The target was a lumazine-binding protein from Pseudomonadota, or possibly one domain of it: MTSINEFELLYDIVQDYFDGLHYGDVEKLRSIFHADAFLKAPGSRRSLEQWLSAVASRPVPSQQGRSYDFKLLSIEVIKDQAMVKLECPLFEHRYIDFLGLLKEDGCWKIVTKMYTDLKAE

The starting design was a 71-residue minibinder: MKSEDILDIGGIFLYEEDGEEKETPASLELWKYTDEDSEDGPEEIVLYVDVADNQREIFLSLLSLMLKVLQ

Here is the predicted structure of the unmutated complex.
Amino acid sequence: MTSINEFELLYDIVQDYFDGLHYGDVEKLRSIFHADAFLKAPGSRRSLEQWLSAVASRPVPSQQGRSYDFKLLSIEVIKDQAMVKLECPLFEHRYIDFLGLLKEDGCWKIVTKMYTDLKAE
Amino acid sequence: MKSEDILDIGGIFLYEEDGEEKETPASLELWKYTDEDSEDGPEEIVLYVDVADNQREIFLSLLSLMLKVLQ
């Protein structure tokens, strides 16, 4: 009955997001995103399915011996809106992800991802 | 002196008082400060708490979540 339960639910989604990236688990990633979600960076716009195809076709970080180094940087929840900021090192990239989530019909889903690559160094 | 924002959690919390639903903002922020001018200078970890003094339950819940995230 408290809004703290929303933070726990959102943190579970964040952990699923990290696991989805690290293990290349496309179905886990699909399960936490809204089907209409779009992924955006300067010069890049991809639908959820375009992004999931890229995840499926690229090397899998866990199989490449990469460290599990993902970090939650911030989480903010107001009613049925949430914004999450993450640090996601993937191969030679150091992504900062801004995830927007909505709670609809009792379920949180990622509806947008904006990201940038800080690159190592 | 450099600063790094390690983890921020917060939002607008709903609570019940005298049968009425009320709102309060609350947040915890964890920061690290590093002295760039000294090779041996200390790193400081600072926790900023923005929770109303009568909202102990919200504070403890946020702190518990922060500990879970940092493990």

The site combined a target strand, Lys71 to Ile78, with a neighboring helical face bearing Ser3, Ile4, Phe7, Glu8 and Tyr11. The binder's first strand paired with the target strand through backbone hydrogen bonds from Asp8, Gly10 and Ile12. Binder Leu7 rested on target Leu72, and binder Phe13 on target Ser3, Ile4 and Phe7. A binder helix presented Ser61, Leu65, Lys68 and Val69 to the helical face.

No binding measurements enter this account, and every structure and outcome is a prediction. Each round mutated the best design so far, called the baseline, and was compared with it.

## Round 1: positions 11 and 68

The first variant combined p.Gly11Val and p.Lys68Leu. Gly11, in the binder strand, had only grazed target Phe7 and Val77, while Lys68, in the helix, formed a salt bridge with target Glu8 and leaned on Tyr11.

The pair was predicted to destabilize the complex and was dropped. No reliable binding arrangement emerged. Leucine cannot form the salt bridge, and valine may have crowded the interface, but the two effects could not be separated.

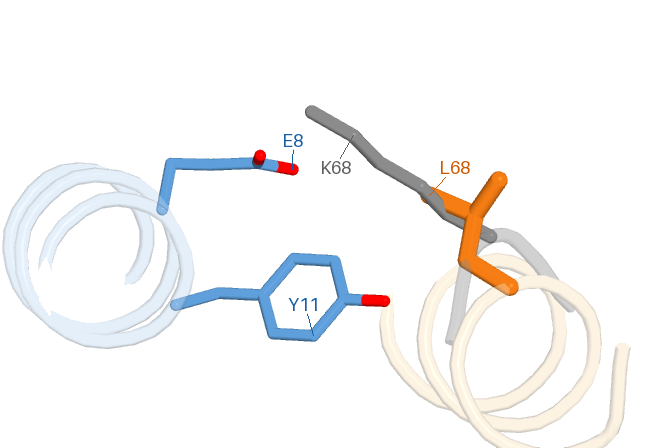
The p.Lys68Leu mutation, overlaid on the earlier complex, with the old side chain in gray, the new one in orange, and target Glu8 and Tyr11 in blue. The close-ups each come from a single predicted structure, whose polar contacts are dashed; some don't hold up in repeat predictions, and the text doesn't count them.

## Round 2: positions 10 and 14

The binder strand received p.Gly10Thr and p.Leu14Pro. Gly10 had made backbone hydrogen bonds with target Ile75 and Val77, and Leu14 had brushed target Ser3.

Predicted stability was essentially unchanged, and the baseline stayed. Thr10 kept the hydrogen bonds and added contact with target Glu76, while Pro14 still brushed Ser3. Either both mutations mattered little or their effects cancelled.

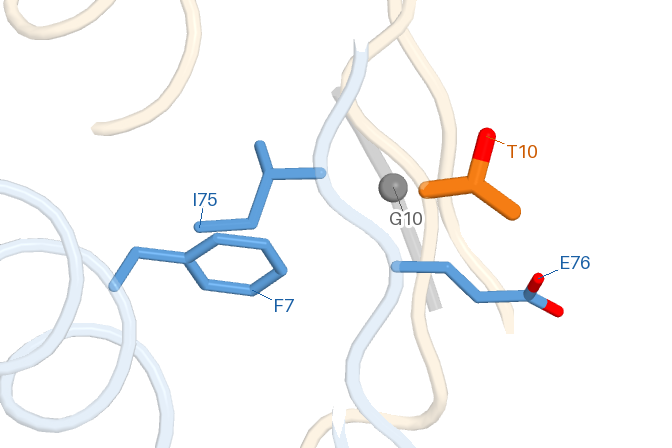
The p.Gly10Thr mutation beside target Phe7, Ile75 and Glu76.

## Round 3: positions 8, 10, 11 and 65

This round joined p.Asp8Asn, p.Gly10Trp, p.Gly11Met and p.Leu65Asn. Asp8 had bonded to the backbone of target Leu73 and Ile75 and touched Ser74. The glycines lay along the same target strand, and Leu65 rested on target Phe7.

Together they were predicted to destabilize the complex, and none was kept. The variant could not be placed with confidence. Bulky replacements for two glycines and a polar amide facing Phe7 were both plausible causes.

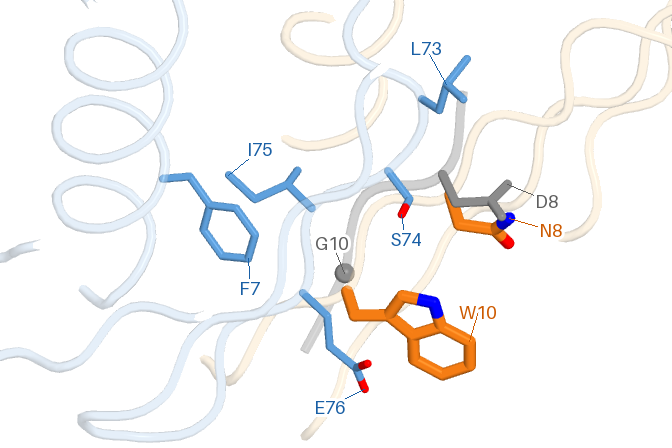
The p.Asp8Asn and p.Gly10Trp mutations, overlaid on the earlier complex, with target Phe7 and Leu73 to Glu76.

## Round 4: position 10

The single mutation p.Gly10Ser added a small side chain where glycine had paired with target Ile75 and Val77.

It was predicted to stabilize the complex and entered the baseline. Ser10 made the same backbone bonds and nothing more, so the contacts did not explain the gain. Serine may have steadied the strand by being less flexible than glycine, a benefit that the proline in round 2 could have masked for threonine.

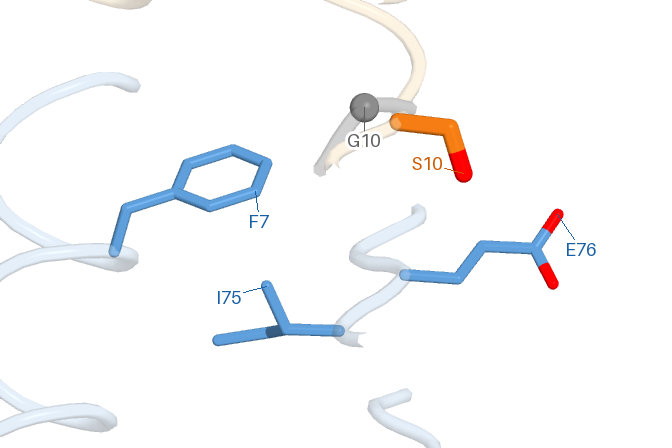
The p.Gly10Ser mutation with target Phe7, Ile75 and Glu76.

## Round 5: positions 10 and 69

Next came p.Ser10Arg and p.Val69Ile. Ser10 had engaged the target only through its backbone, and Val69 had sat against target Tyr11 and Leu72.

The predicted complex was stabilized, and both mutations were carried forward. Arg10 retained the strand pairing and lay against target Glu76, Ile69 kept valine's partners, and binder Leu65 gained contact with target Ile4. A positive charge near Glu76 or fuller hydrophobic packing may have helped, although no salt bridge to Glu76 appeared.

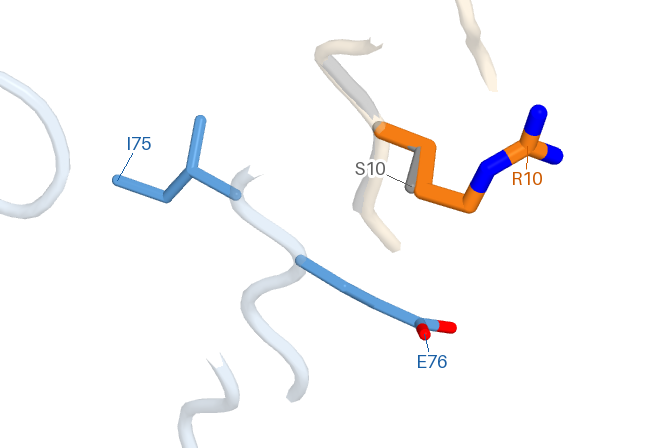
The p.Ser10Arg mutation next to target Ile75 and Glu76.

## Round 6: position 61

In the binder helix, p.Ser61Ile replaced a serine that touched target Ile4.

Destabilization was predicted, so serine stayed. The binder shifted, leaving Ile61 without a consistent partner. Although two isoleucines might seem well matched, the larger, branched side chain probably did not fit the existing arrangement.

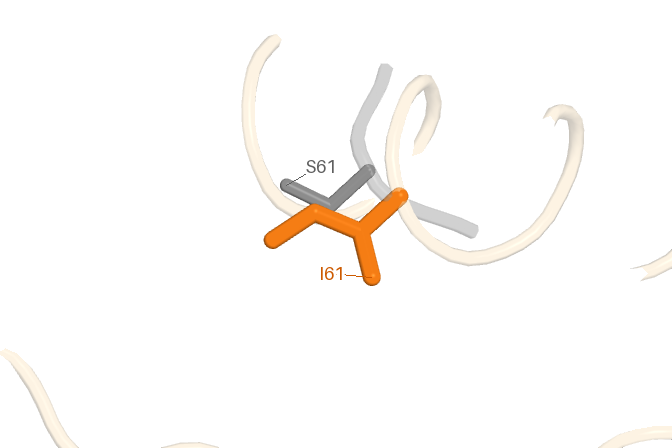
The p.Ser61Ile mutation, with the earlier binder overlaid on the variant and no target residue near enough to draw.

## Round 7: position 14

The mutation p.Leu14Val shortened a strand residue that, in this baseline, rested on target Met1.

It was predicted to destabilize the complex greatly and was rejected. No dependable placement was found. Lost reach toward Met1 may have contributed, but proline had been tolerated here in the different background of round 2, and the contacts left the size of the effect unexplained.

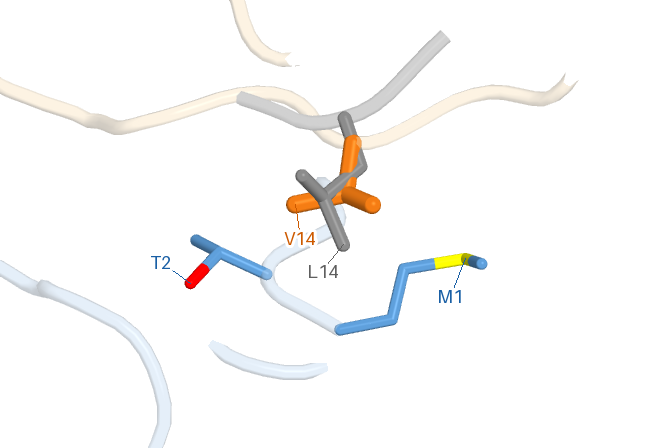
The p.Leu14Val mutation, overlaid on the earlier complex, near target Met1 and Thr2.

## Round 8: positions 8 and 10

Here p.Asp8Lys accompanied p.Arg10Ser. Besides their backbone bonds, Asp8 had touched target Ser74 and Arg10 target Glu76.

The pair was predicted to leave stability about level, and the baseline was retained. Both side contacts disappeared while the backbone bonds survived, suggesting that strand pairing was the main contribution of these positions.

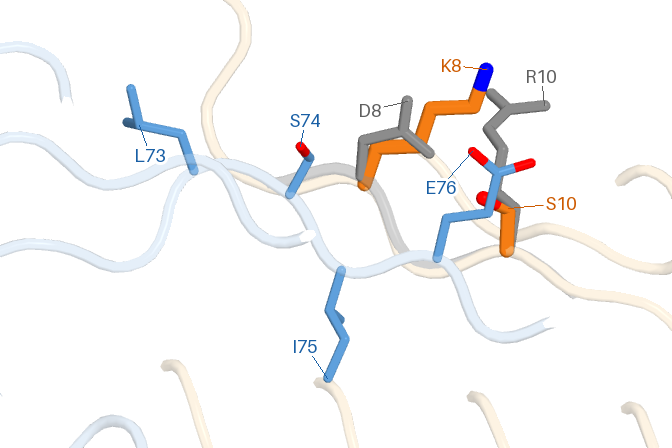
The p.Arg10Ser and p.Asp8Lys mutations along target Leu73, Ser74, Ile75 and Glu76.

## Round 9: positions 10 and 12

The strand was altered by p.Arg10Leu and p.Ile12Asn. Arg10 had paired with the target strand and touched Glu76. Ile12 had made backbone hydrogen bonds to target Thr2 and Val77 and nestled against Ile78.

Severe destabilization was predicted, and neither mutation survived. The binder adopted a different position, in which neither new residue held a steady contact. Asparagine is polar and a poor strand former, so it may have undone the packing on Ile78, though the leucine could also have contributed.

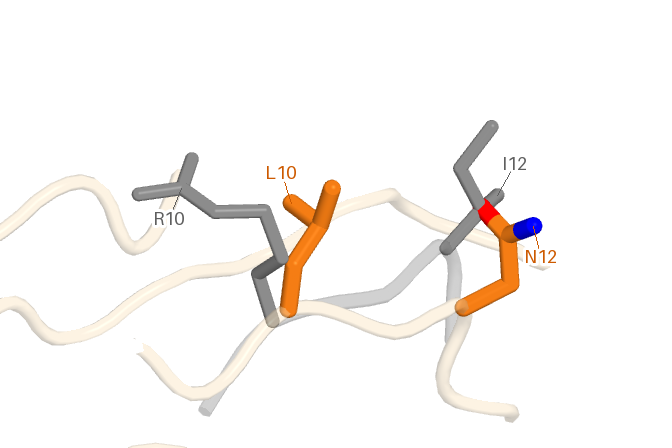
The p.Arg10Leu and p.Ile12Asn mutations, with the earlier binder overlaid on the variant and no target residue near enough to draw.

## Round 10: positions 8 and 69

This variant carried p.Asp8Lys and p.Ile69Val. Asp8 had paired with the target strand beside Ser74, and Ile69 had contacted target Tyr11 and Leu72.

The combination was predicted to destabilize the complex strongly and was set aside. It gave no trustworthy binding geometry. Lys8 had been tolerated alongside Ser10 and Ile69, so its proximity to the like-charged binder Arg10, or the smaller residue at 69, may have mattered here.

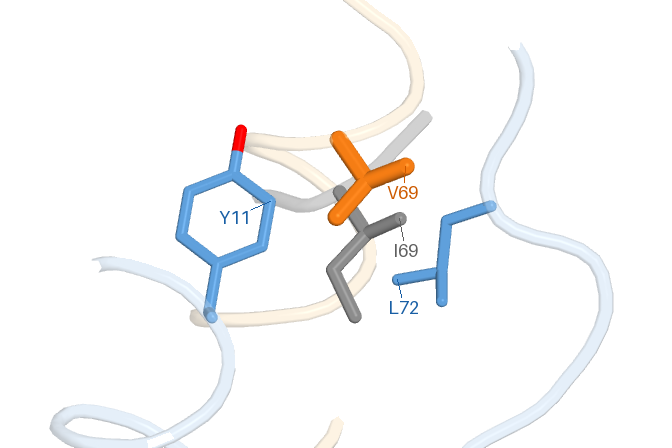
The p.Ile69Val mutation with target Tyr11 and Leu72.

## Round 11: positions 7, 53, 61 and 69

The mutations were p.Leu7Val, p.Asp53Glu, p.Ser61Thr and p.Ile69Ala. Leu7 and Ile69 had shared target Leu72, with Ile69 also reaching Tyr11. Ser61 touched target Ile4, and the loop residue Asp53 had no regular partner.

A large predicted destabilization left the baseline in place. Val7 only skimmed target Leu72 and Leu73, and Ala69 kept Leu72 but lost Tyr11. Thr61 still met Ile4, and Glu53 remained unengaged. Binder Leu65 traded Ile4 for Tyr11, while binder Glu57 reached Ile4. Thinner hydrophobic cover around Leu72 was a likely cause.

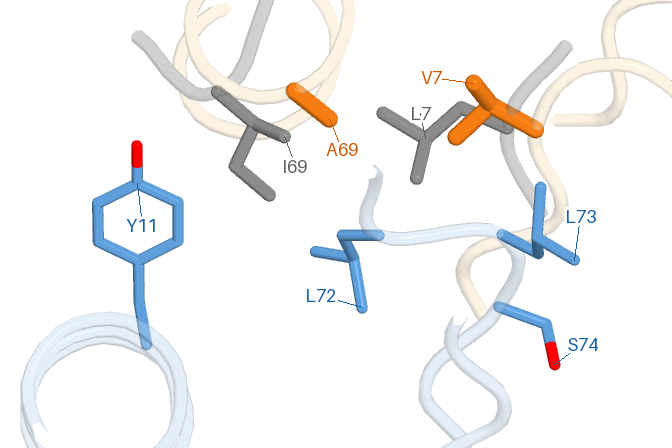
The p.Ile69Ala and p.Leu7Val mutations with target Tyr11, Leu72, Leu73 and Ser74.

## Round 12: position 10

With p.Arg10Glu, the charge was reversed on a residue that bonded to target Ile75 and Val77 and lay against Glu76.

This alone was predicted to destabilize the complex sharply, and arginine remained. The binder had no well-defined placement. Since glycine, serine, threonine and arginine had all supported strand pairing, repulsion from Glu76 was the simplest inference.

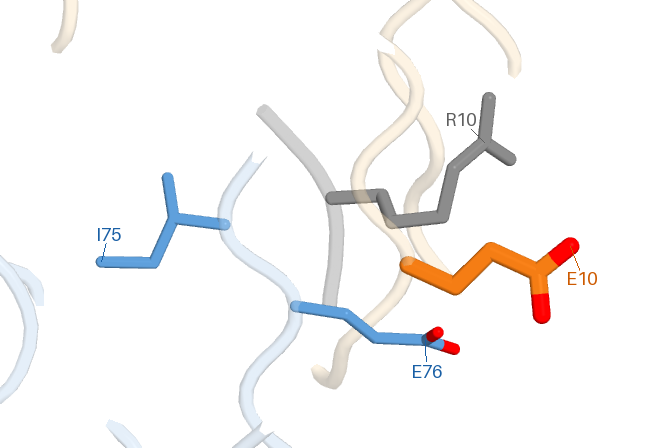
The p.Arg10Glu mutation, overlaid on the earlier complex, beside target Ile75 and Glu76.

## Round 13: positions 5, 8, 10 and 65

This round combined p.Asp5Leu, p.Asp8Lys, p.Arg10Ser and p.Leu65Phe. Asp5 had grazed target Lys85, Asp8 and Arg10 had touched target Ser74 and Glu76 respectively, and Leu65 had rested on target Ile4 and Phe7.

The set was predicted to stabilize the complex and became the baseline. Phe65 spread across target Ile4, Phe7, Glu8 and Tyr11, while binder Lys68 lost its contact with Tyr11. Leu5 brushed target Leu73, Lys8 touched Ser74, and Ser10 gave up Glu76, with the backbone bonds intact. Because the mutations at 8 and 10 had been neutral together, the aromatic ring's broad coverage was the likeliest source of the gain, although it was not tested alone.

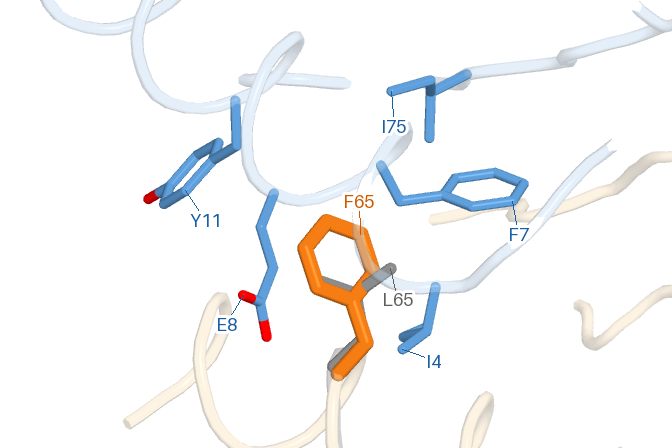
The p.Leu65Phe mutation among target Ile4, Phe7, Glu8, Tyr11 and Ile75.

## Round 14: positions 2 and 69

The mutations p.Lys2Val and p.Ile69Val came together. Lys2, early in the binder strand, had no lasting target contact, whereas Ile69 touched target Tyr11 and Leu72.

Stabilization was predicted, and both were adopted. Val2 stayed unengaged and Val69 kept the same partners, so the contacts offered no explanation. The contrast with round 10 suggested that the outcome depended on the residues accompanying Val69.

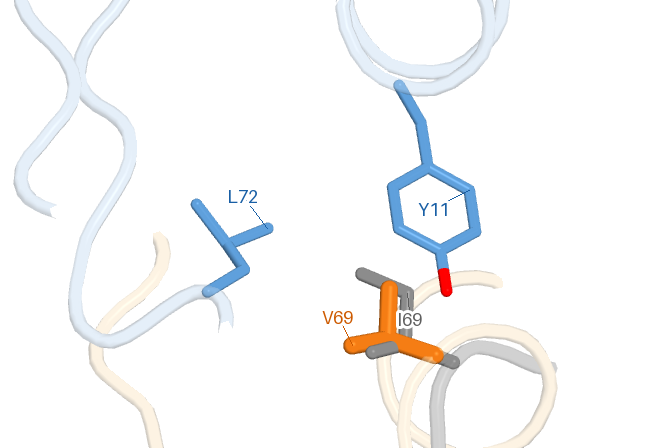
The p.Ile69Val mutation against target Tyr11 and Leu72.

## Round 15: positions 10, 43, 61 and 65

The baseline received p.Ser10Thr, p.Glu43Tyr, p.Ser61Thr and p.Phe65Glu. Ser10 had paired with the target strand, and Glu43 lay in a loop without a steady partner. Ser61 touched target Ile4, and Phe65 covered the target's helical face.

These were predicted to destabilize the complex markedly and were discarded. No convincing binding mode remained. Replacing the aromatic ring with a carboxylate was the chief suspect, but the other mutations could not be cleared.

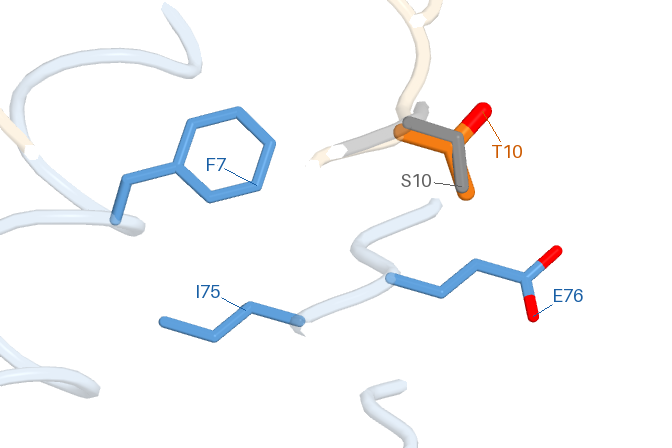
The p.Ser10Thr mutation near target Phe7, Ile75 and Glu76.

## Round 16: positions 10 and 65

Only p.Ser10Thr and p.Phe65Glu were applied this time. Ser10 had bonded to target Ile75 and Val77, and Phe65 had contacted target Ile4, Phe7, Glu8 and Tyr11.

The predicted complex was again greatly destabilized, and the baseline held. Thr10 kept the backbone bonds and touched target Glu76. Glu65 retained Ile4 and Glu8 but lost both aromatic partners, and its charge lay close to that of Glu8. Lost packing and repulsion probably acted together.

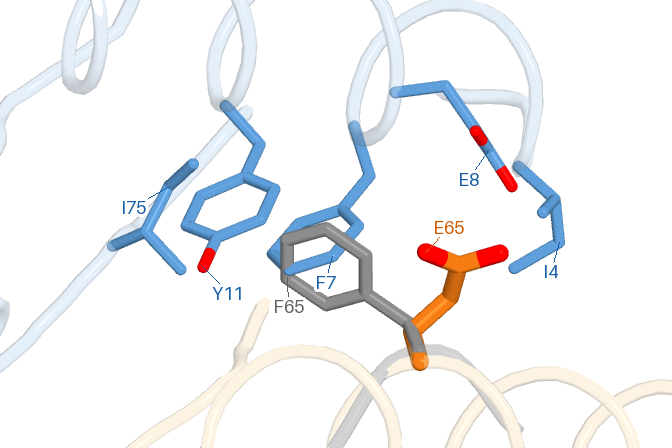
The p.Phe65Glu mutation with target Ile4, Phe7, Glu8, Tyr11 and Ile75.

## Round 17: positions 10 and 65

Pairing p.Ser10Thr with p.Phe65Lys repeated the strand mutation and put a positive charge where phenylalanine had covered the target helix.

This variant was also predicted to destabilize the complex heavily and was not kept. Thr10 behaved as before. Lys65 formed a salt bridge with target Glu8 and touched Phe7, but lost Ile4 and Tyr11. A complementary charge apparently could not replace a broad nonpolar surface, although a cost from Thr10 was not excluded.

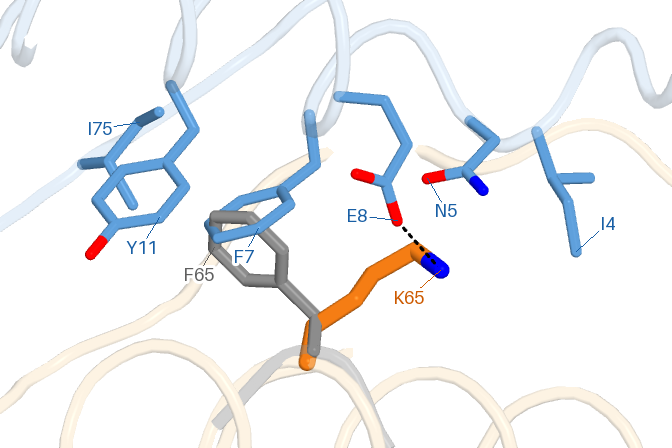
The p.Phe65Lys mutation with target Ile4, Asn5, Phe7, Glu8, Tyr11 and Ile75.

## Round 18: positions 61 and 65

The binder helix took p.Ser61Val and p.Phe65Val. Both old residues had touched target Ile4, and Phe65 had also reached Phe7, Glu8 and Tyr11.

The valines were predicted to destabilize the complex, so the baseline stood. Both contacted Ile4, and Val65 kept Phe7 but fell short of Glu8 and Tyr11. Reduced coverage and valine's low helix propensity were reasonable explanations.

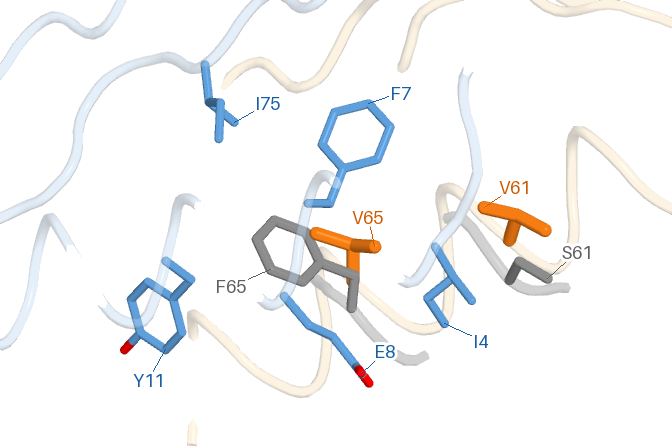
The p.Phe65Val and p.Ser61Val mutations with target Ile4, Phe7, Glu8, Tyr11 and Ile75.

## The resulting design and the site's preferences

The best design in the series was that of round 14: MVSELILKISGIFLYEEDGEEKETPASLELWKYTDEDSEDGPEEIVLYVDVADNQREIFLSLLSFMLKVLQ

It differed from the start by p.Lys2Val, p.Asp5Leu, p.Asp8Lys, p.Gly10Ser and p.Leu65Phe. Together these were predicted to stabilize the complex greatly, with a confidently modelled interface.

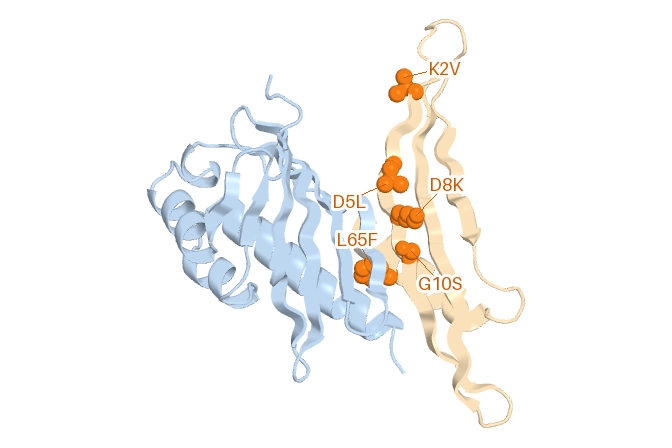
The whole final complex, with the target in pale blue, the binder in pale orange, and side chains that differ from the start as orange spheres.

The predictions favored a binder strand whose positions 8, 10 and 12 paired with the backbone of target Leu73, Ile75 and Val77. Serine or arginine suited position 10, and position 8 accepted aspartate or, alongside Ser10, lysine. Hydrophobic side chains surrounded this pairing: binder Leu7 on target Leu72, Ile9 on Phe7 and Ile75, Ile12 on Ile78, Phe13 on Ser3 and Phe7, and Leu14 on Met1.

On the binder helix, they favored a small serine at 61 beside target Ile4, a broad aromatic ring at 65 spanning Ile4 to Tyr11, and valine or isoleucine at 69 against Tyr11 and Leu72.

Single mutations argued for avoiding glutamate at binder position 10, isoleucine at 61 and valine at 14. Less directly, the predictions for combined mutations disfavored a polar residue at 12, larger residues in place of Gly11, joint shortening of 7 and 69, and a charged or small side chain at 65.